# A nanobody against Thermomicrobium roseum MutM, residue by residue

A phenylalanine on a loop, with arginines close by on either side, marks this site on formamidopyrimidine-DNA glycosylase (MutM), a DNA repair enzyme from Thermomicrobium roseum. The binder is a 121-residue nanobody. Every structure here is computed, and every outcome is inferred from those structures rather than measured.

Target sequence: PELPEVETIRRTLAPVLIGALVIGALRGEHPEDILLDPWPVFARRVRRHRIVALERRGKYLAARFEDGDRLVIHLGMTGELRLSHPATAPGKHCHLALVLRSLRPLPPSLVDQRQRFLLRYLDIRRFGRIALLDQAGWETFTARLGPEPLDPTLDPRALWSRLRERRTAIKAALLDQALLAGIGNIYADEALFQARLHPARRCQTLSLDEVERLLVALRTVLSAAIENAGTTIRDYRDGQGRAGSFQSRLQVYGKPAGTPCPRCGTGLARIRIAGRSSVFCPRCQPLH

Starting nanobody: EVQLVESGGGLVQPGGSLRLSCAASGFTFSWYMMGWFRQAPGQEREFVAAIIMRGLSNEYSDSAEGRFTISRDNAKNTVYLQMNSLKPEDTGVYFCARGRWQGSFNGMDVWGQGTQVTVSS

The predicted pose of the binder on its target:
């Protein structure tokens, strides 16, 4: 999950989670592979917390509690948050769940007679992480992250100045969460195609105009992905268990080499940048 | 003090094999994901492989998949990279790293000094 998938999860879970009281936690298969805290510490500390906001920073989801503590979640590659009725079996790869009590009416398929429901964390590959952070920990943690690409106050000149100091490929820089928070392989490829920039372009060679085009392209692609509930290739699901639909709008990502460019018909090319496959149109995205 | 020390690099012919080791000290090894990264001259450091704290799941770059195997021995505080079917494109300095939040480059907070791998005929 990249920024659009995490934002979609935030939006679809928020109506259910905001206002709910955490009354307990349940162990699953391998919570030790997910939690940064030992299980007994986590289970004790999460109790009796009311969720007052559901926030996103980059690819991180944060449930903020009344006292300012946050439950911070990174989904890794295969993490899923699933709402379920307490009687529903957890399924494979469920590593933990929160037991919540709703203050709002929720459907009987989701809540029991005592208004309880579960938020389960499932993760096939277990590269996701969950931690409780106090406000100071959250501030320290988020200080390492770059600005939000969808923040309208992000100045293209400031981004350009930072890119001028780098000799790496622009795609590698877009994947750097300290530069811009929330961009991954899918939306880097799509934005570079839309901006007509070769993924191997060296950051220091980009003009201010090219950086402005890139930022507009990023915002366009990310916003369209959110409007279409994110991209599902295999596993991503929103907070209601539904697949995203943006995959039908992808222009270059994941296409085999030789696929006709949707803009000009030239066969798409595939190269590796920073160990990741990158797909681009060599005519639309020239290196020089 | 936290230290990661790589070893096992060297010169090898195309098609050959090497086994890298990374010895960890100064921290509770089993609390961290571990990763291998590499850097060729003039290139950015790139992801090769990562393994979760208990070693039950791992991830590879596209170029490593099927040829390289990451493993860890928490009793010996060591992570390994078995590299088979080596190609000239695999040449570079290989770095071991630890991370708490993510197995990606940006999730790594301590790095080793690196070990050179050279694949040439």
């Amino acid at each position: 999950p990249e920024l659009p998938e995490v934002e979609t999860i935030r939006r679809t879970l928020a109506p259910v989670l905001i206002g709910a009281l955490v009354i307990g936690a349940l162990r699953g298969e391998h919570p030790e592979d997910i939690l940064l805290d030992p299980w007994p510490v986590f289970a004790r500390r999460v109790r009796r917390h009311r969720i007052v906001a559901l926030e996103r920073r980059g690819k991180y989801l944060a449930a903020r509690f009344e006292d300012g503590d946050r439950l911070v979640i990174h989904l890794g590659m295969t993490g899923e948050l699933r709402l379920s009725h307490p009687a529903t079996a957890p399924g494979k790869h469920c590593h933990l769940a929160l037991v919540l009590r709703s203050l709002r009416p929720l459907p009987p398929s989701l809540v029991d007679q005592r208004q309880r429901f579960l938020l389960r964390y499932l993760d096939i590959r277990r590269f996701g992480r969950i931690a409780l952070l106090d406000q100071a920990g959250w501030e320290t943690f988020t200080a390492r992250l770059g600005p939000e690409p969808l923040d309208p106050t992000l100045d293209p000149r400031a981004l350009w100045s930072r890119l001028r100091e780098r000799r790496t490929a622009i795609k590698a820089a877009l994947l750097d969460q300290a530069l811009l928070a929330g961009i991954g392989n899918i939306y880097a490829d799509e934005a570079l195609f839309q901006a007509r920039l070769h993924p191997a372009r060296r950051c220091q060679t980009l003009s201010l105009d090219e950086v402005e085009r890139l930022l507009v392209a990023l915002r366009t692609v990310l916003s369209a992905a959110i409007e279409n509930a994110g991209t599902t290739i295999r596993d991503y699901r929103d907070g209601q268990g539904r697949a995203g639909s943006f995959q039908s709008r992808l222009q270059v990502y994941g296409k085999p080499a030789g696929t006709p460019c949707p803009r000009c018909g030239t066969g798409l090319a595939r190269i590796r940048i920073a160990g990741r496959s990158s797909v681009f149109c060599p005519r639309c995205q020239p290196l020089h | 003090e936290v230290q990661l020390v790589e070893s096992g690099g060297g010169l090898v012919q195309p098609g050959g094999s090497l086994r890298l080791s990374c010895a960890a000290s100064g921290f509770t090894f089993s609390w961290y994901m571990m990763g291998w990264f590499r850097q060729a001259p003039g290139q950015e450091r790139e992801f090769v492989a990562a393994i979760i704290m208990r070693g039950l799941s791992n991830e590879y770059s596209d170029s490593a998949e099927g040829r390289f195997t990451i493993s860890r021995d928490n009793a010996k505080n060591t992570v390994y990279l078995q590299m088979n079917s080596l190609k000239p494109e695999d040449t570079g300095v290989y770095f071991c790293a630890r991370g708490r939040w993510q197995g990606s480059f940006n999730g790594m907070d301590v790095w080793g000094q690196g070990t050179q791998v050279t694949v040439s005929s």

Numbering runs sequentially along each chain, without an antibody scheme. The phenylalanine is target Phe127, and its neighbours include Arg125, Arg126 and Arg129. The nanobody meets the target with its binding loops, CDR1 to CDR3, and part of its framework. Each trial makes one edit to the incumbent, the best design so far.

## The edges of CDR2 and CDR3

Trial 1 changes binder asparagine 58 to threonine, and the predicted affinity class is unaltered. Both side chains only graze target Phe127 from CDR2, so there seems little to gain or lose in the swap. The starting design remains the incumbent.

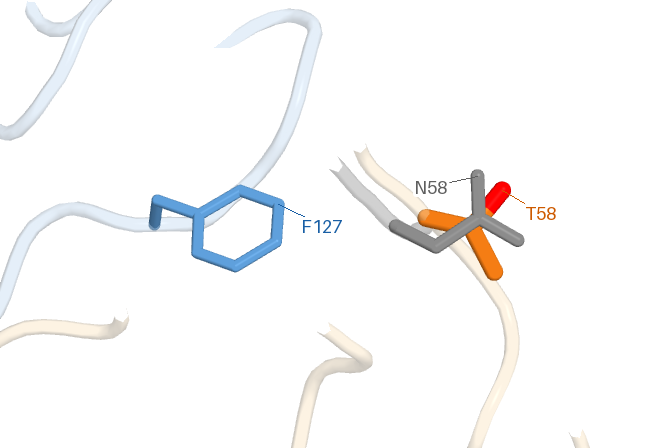
Binder asparagine 58 (gray) to threonine (orange), with target Phe127 in blue. In every panel, a dashed line is a polar contact in that particular model; the text goes by what most predictions agree on, which may be fewer bonds.

Trial 2 takes asparagine 106 to serine in CDR3, and computed binding stays put. The asparagine hydrogen-bonds to the backbone of target Leu175 and rests against Asp176, whereas the shorter serine leans on target Gln177. The new contact may offset the old ones, and the edit is not kept.

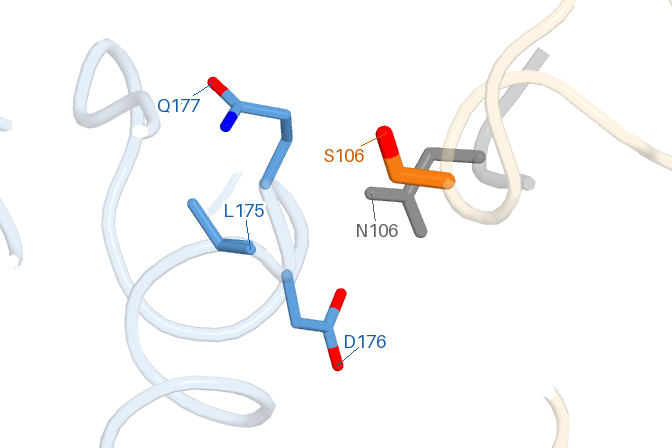
Binder asparagine 106 to serine, with target Leu175, Asp176 and Gln177.

In trial 3, changing binder asparagine 58 to glycine has no appreciable effect on predicted binding. The glycine backbone gains a hydrogen bond to target Arg125, but among other shifts, binder Arg54 loses its salt bridge to target Glu32. The incumbent stands.

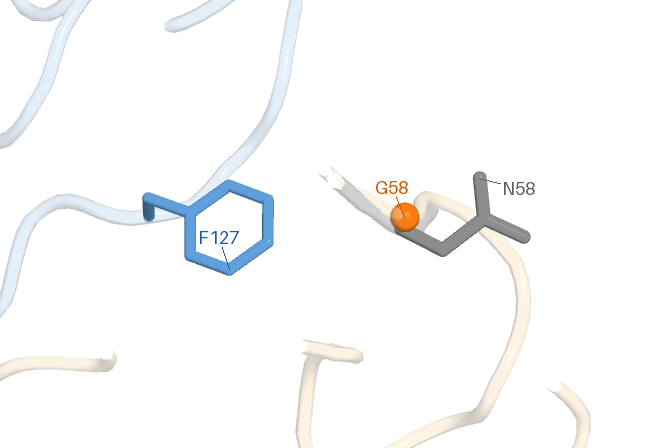
Binder asparagine 58 to glycine, beside target Phe127.

Trial 4, binder asparagine 58 to serine, is classed as affinity-enhancing in the prediction. In place of the glancing touch on target Phe127, the serine backbone hydrogen-bonds to target Arg125. Glycine makes that bond too, so the contacts do not fully explain the gain. Ser58 is carried forward.

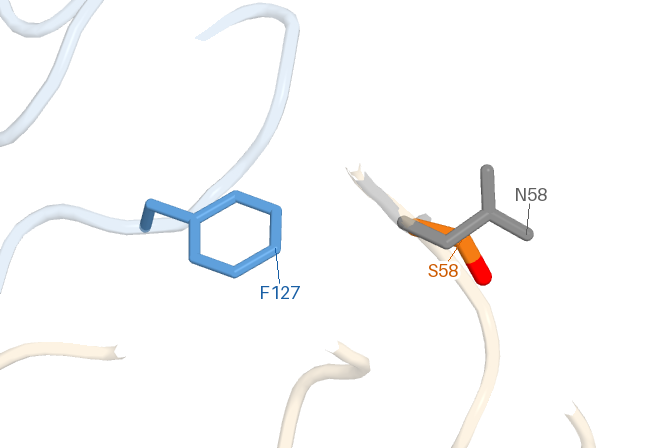
Binder asparagine 58 to serine, beside target Phe127.

## CDR2 against the phenylalanine loop

For trial 5, our model suggests that changing binder glutamate 59 to leucine severely hinders recognition of the target. Glutamate lies against target Met77 and Phe127 and forms a salt bridge with Arg125. With leucine, the nanobody cannot be placed reliably, so there are no new contacts to read. Plausibly the arginine needs a polar partner here, and the edit is dropped.

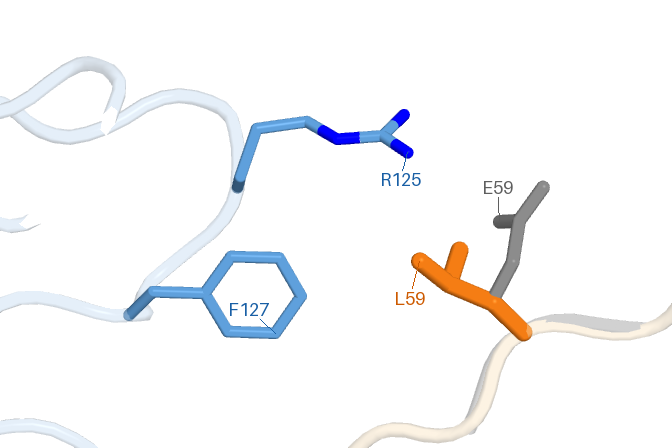
Binder glutamate 59 to leucine near target Arg125 and Phe127, with the old binder overlaid on the new pose.

Trial 6 changes binder isoleucine 52 to glutamine, leaving the expected affinity class unchanged. Glutamine keeps the contacts with target Asp33, Arg126 and Phe127 and adds a hydrogen bond to Asp33. Losses elsewhere, including the salt bridge from binder Glu44 to target Arg202, may cancel the benefit. Ile52 stays.

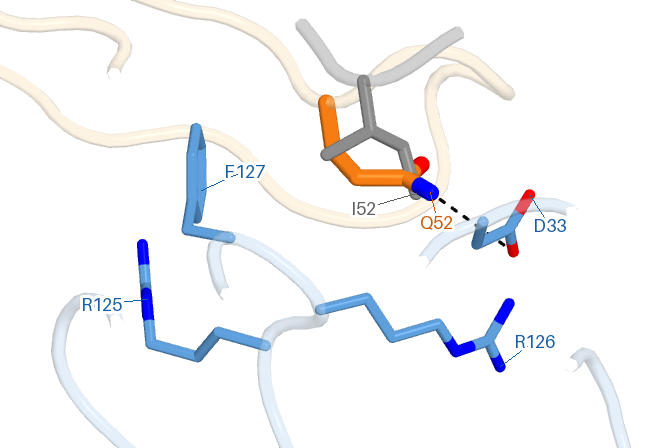
Binder isoleucine 52 to glutamine, with target Asp33, Arg125, Arg126 and Phe127.

Trial 7 takes binder glutamate 59 to asparagine, and modelled binding goes up slightly. Asparagine still touches target Met77 and Phe127, and it lies along Arg125 with a hydrogen bond replacing the salt bridge. Set beside leucine, this suggests that polarity matters here and a full charge is optional. Asn59 joins the incumbent.

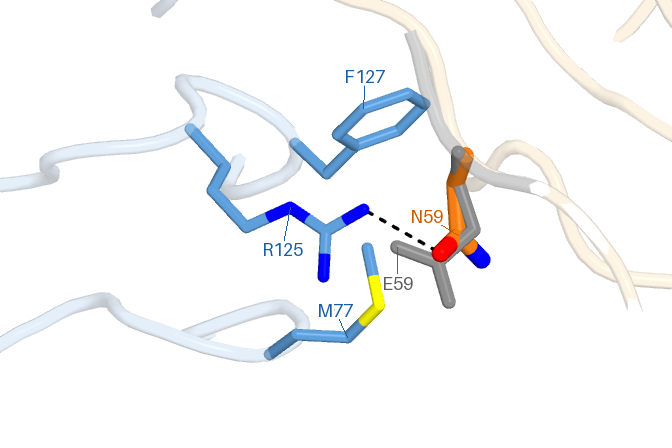
Binder glutamate 59 to asparagine, with target Met77, Arg125 and Phe127.

## Contacts with polar target loops

In trial 8, changing binder asparagine 106 to tyrosine greatly weakens predicted binding. In the incumbent, this asparagine hydrogen-bonds to target Asp176 and touches Gln177, but the tyrosine variant yields no trustworthy arrangement of the complex. Since serine is tolerated, the ring may simply be too bulky. Asn106 is retained.

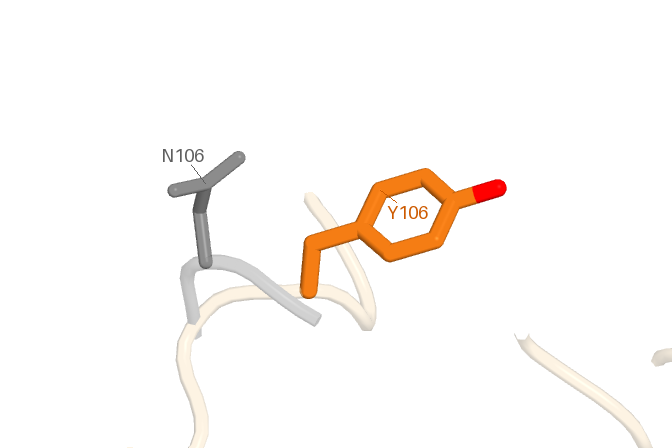
Binder asparagine 106 to tyrosine, with the old binder overlaid on the new pose and no target residue near enough to draw.

Trial 9, leucine 56 to aspartate in CDR2, is predicted to be strongly affinity-enhancing. Leucine merely rests against target Arg126, while aspartate forms a salt bridge with it. That pairing appears to outweigh the like charge of nearby target Asp33, and a new contact from binder Arg54 to target His30 may also help. Asp56 is carried forward.

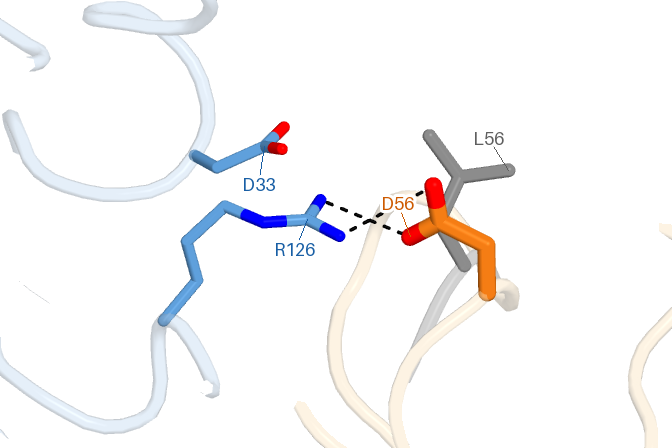
Binder leucine 56 to aspartate, with target Asp33 and Arg126.

## CDR3 over the loop and neighbouring strands

For trial 10, our model suggests that changing binder glycine 103 to serine does not noticeably affect recognition. Glycine has no steady contact, whereas serine reaches target Phe127. However, binder Arg100 loses its hydrogen bond to the backbone of target Leu36, perhaps offsetting the gain. The edit is set aside.

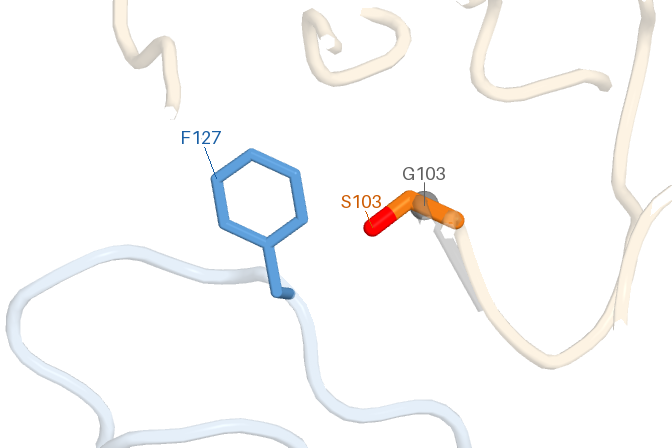
Binder glycine 103 to serine, beside target Phe127.

Trial 11 changes binder tryptophan 101 to glutamine, and predicted affinity is badly compromised. The tryptophan ring nestles among target Leu36, Tyr60, Val72, His74, Arg129, Ala131 and Phe141, a pocket built mostly from strands. Glutamine only brushes Leu36, and is probably too small and polar to replace that broad surface. The incumbent keeps Trp101.

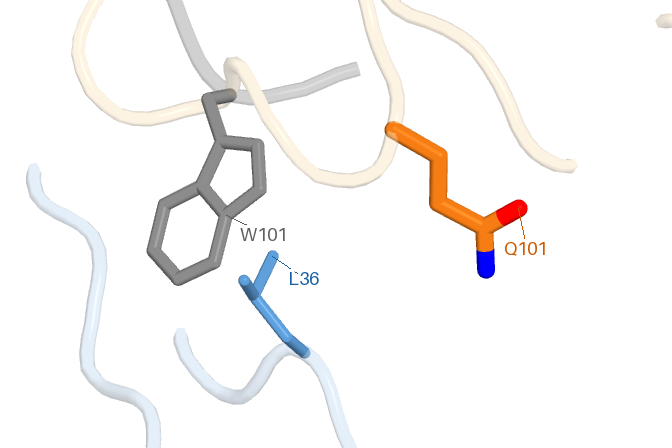
Binder tryptophan 101 to glutamine near target Leu36, with the old binder overlaid on the new pose.

Trial 12 takes binder glycine 103 to alanine, and computed binding goes up slightly. The added methyl group meets target Phe127, as serine does, but without the accompanying losses elsewhere. A small nonpolar group seems to suit the aromatic ring. Ala103 enters the incumbent.

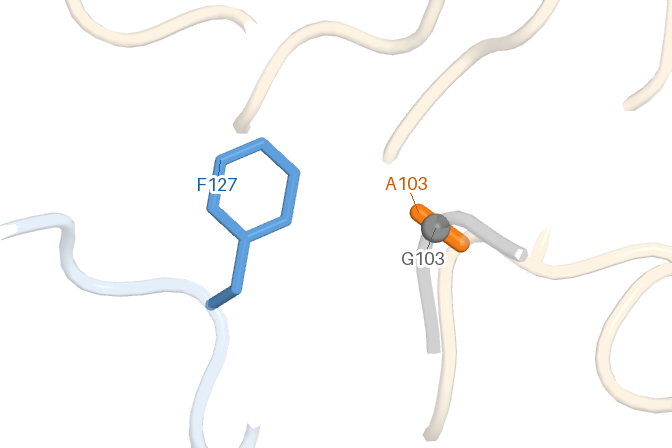
Binder glycine 103 to alanine, beside target Phe127.

In trial 13, changing binder tryptophan 101 to arginine sharply weakens modelled binding. Tryptophan sits in its pocket, but the arginine variant has no dependable placement on the target. Taken with glutamine, this suggests that a flexible polar chain, even a long one, is a poor substitute for the ring. The edit is dropped.

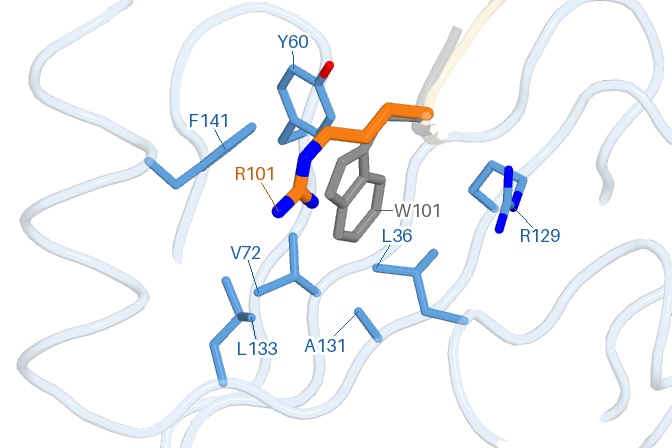
Binder tryptophan 101 to arginine, with target Leu36, Tyr60, Val72, Arg129, Ala131, Leu133 and Phe141.

## The CDR1 contact

Trial 14, binder methionine 33 to aspartate, is classed as strongly affinity-reducing in the prediction. Methionine lies against both target Phe127 and Arg129. Aspartate forms a salt bridge with Arg129 but gives up Phe127, and binder Met53 also loses its contact with Arg129. A new charge pair apparently cannot repay the lost packing, so Met33 stays.

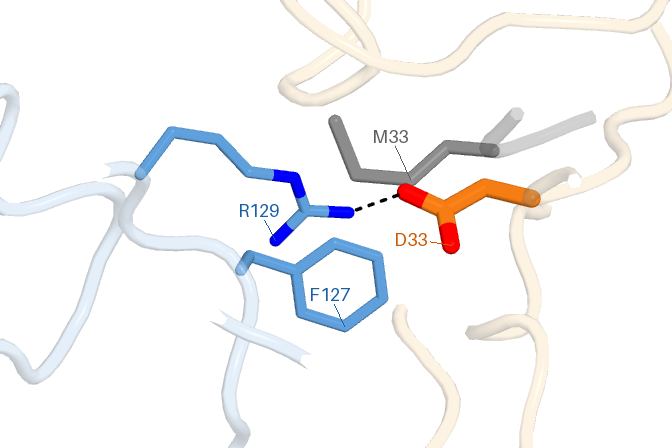
Binder methionine 33 to aspartate, with target Phe127 and Arg129.

## The interface as a whole

The best design of the series is the incumbent from trial 12, carrying Asp56, Ser58, Asn59 and Ala103. It ranks far above the start in predicted binding, and its interface is modelled with confidence.

Final nanobody: EVQLVESGGGLVQPGGSLRLSCAASGFTFSWYMMGWFRQAPGQEREFVAAIIMRGDSSNYSDSAEGRFTISRDNAKNTVYLQMNSLKPEDTGVYFCARGRWQASFNGMDVWGQGTQVTVSS

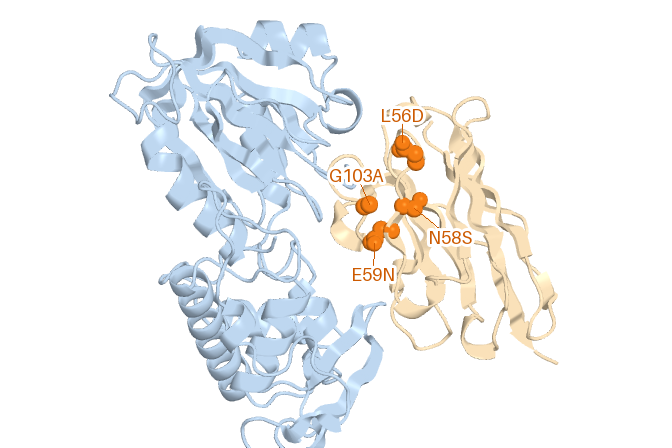
The whole final complex, with the target pale blue, the binder pale orange and side chains that differ from the start as orange spheres.

The predictions favor a binder that combines nonpolar packing with polar partners for the target's loop arginines. For packing, they favor tryptophan at binder position 101 in the strand pocket, methionine at 33 against target Phe127 and Arg129, and, more modestly, alanine at 103 beside Phe127. In CDR2, they favor aspartate at 56 facing target Arg126, along with serine at 58 and a hydrogen-bonding side chain at 59 by target Arg125, where asparagine narrowly beats glutamate.

Binder position 52 accepts isoleucine or glutamine, and 106 accepts asparagine or serine. The predictions argue against a bulky ring at 106, leucine at 59, and trading the packing at 33 or 101 for a polar or charged group, even one that makes a salt bridge.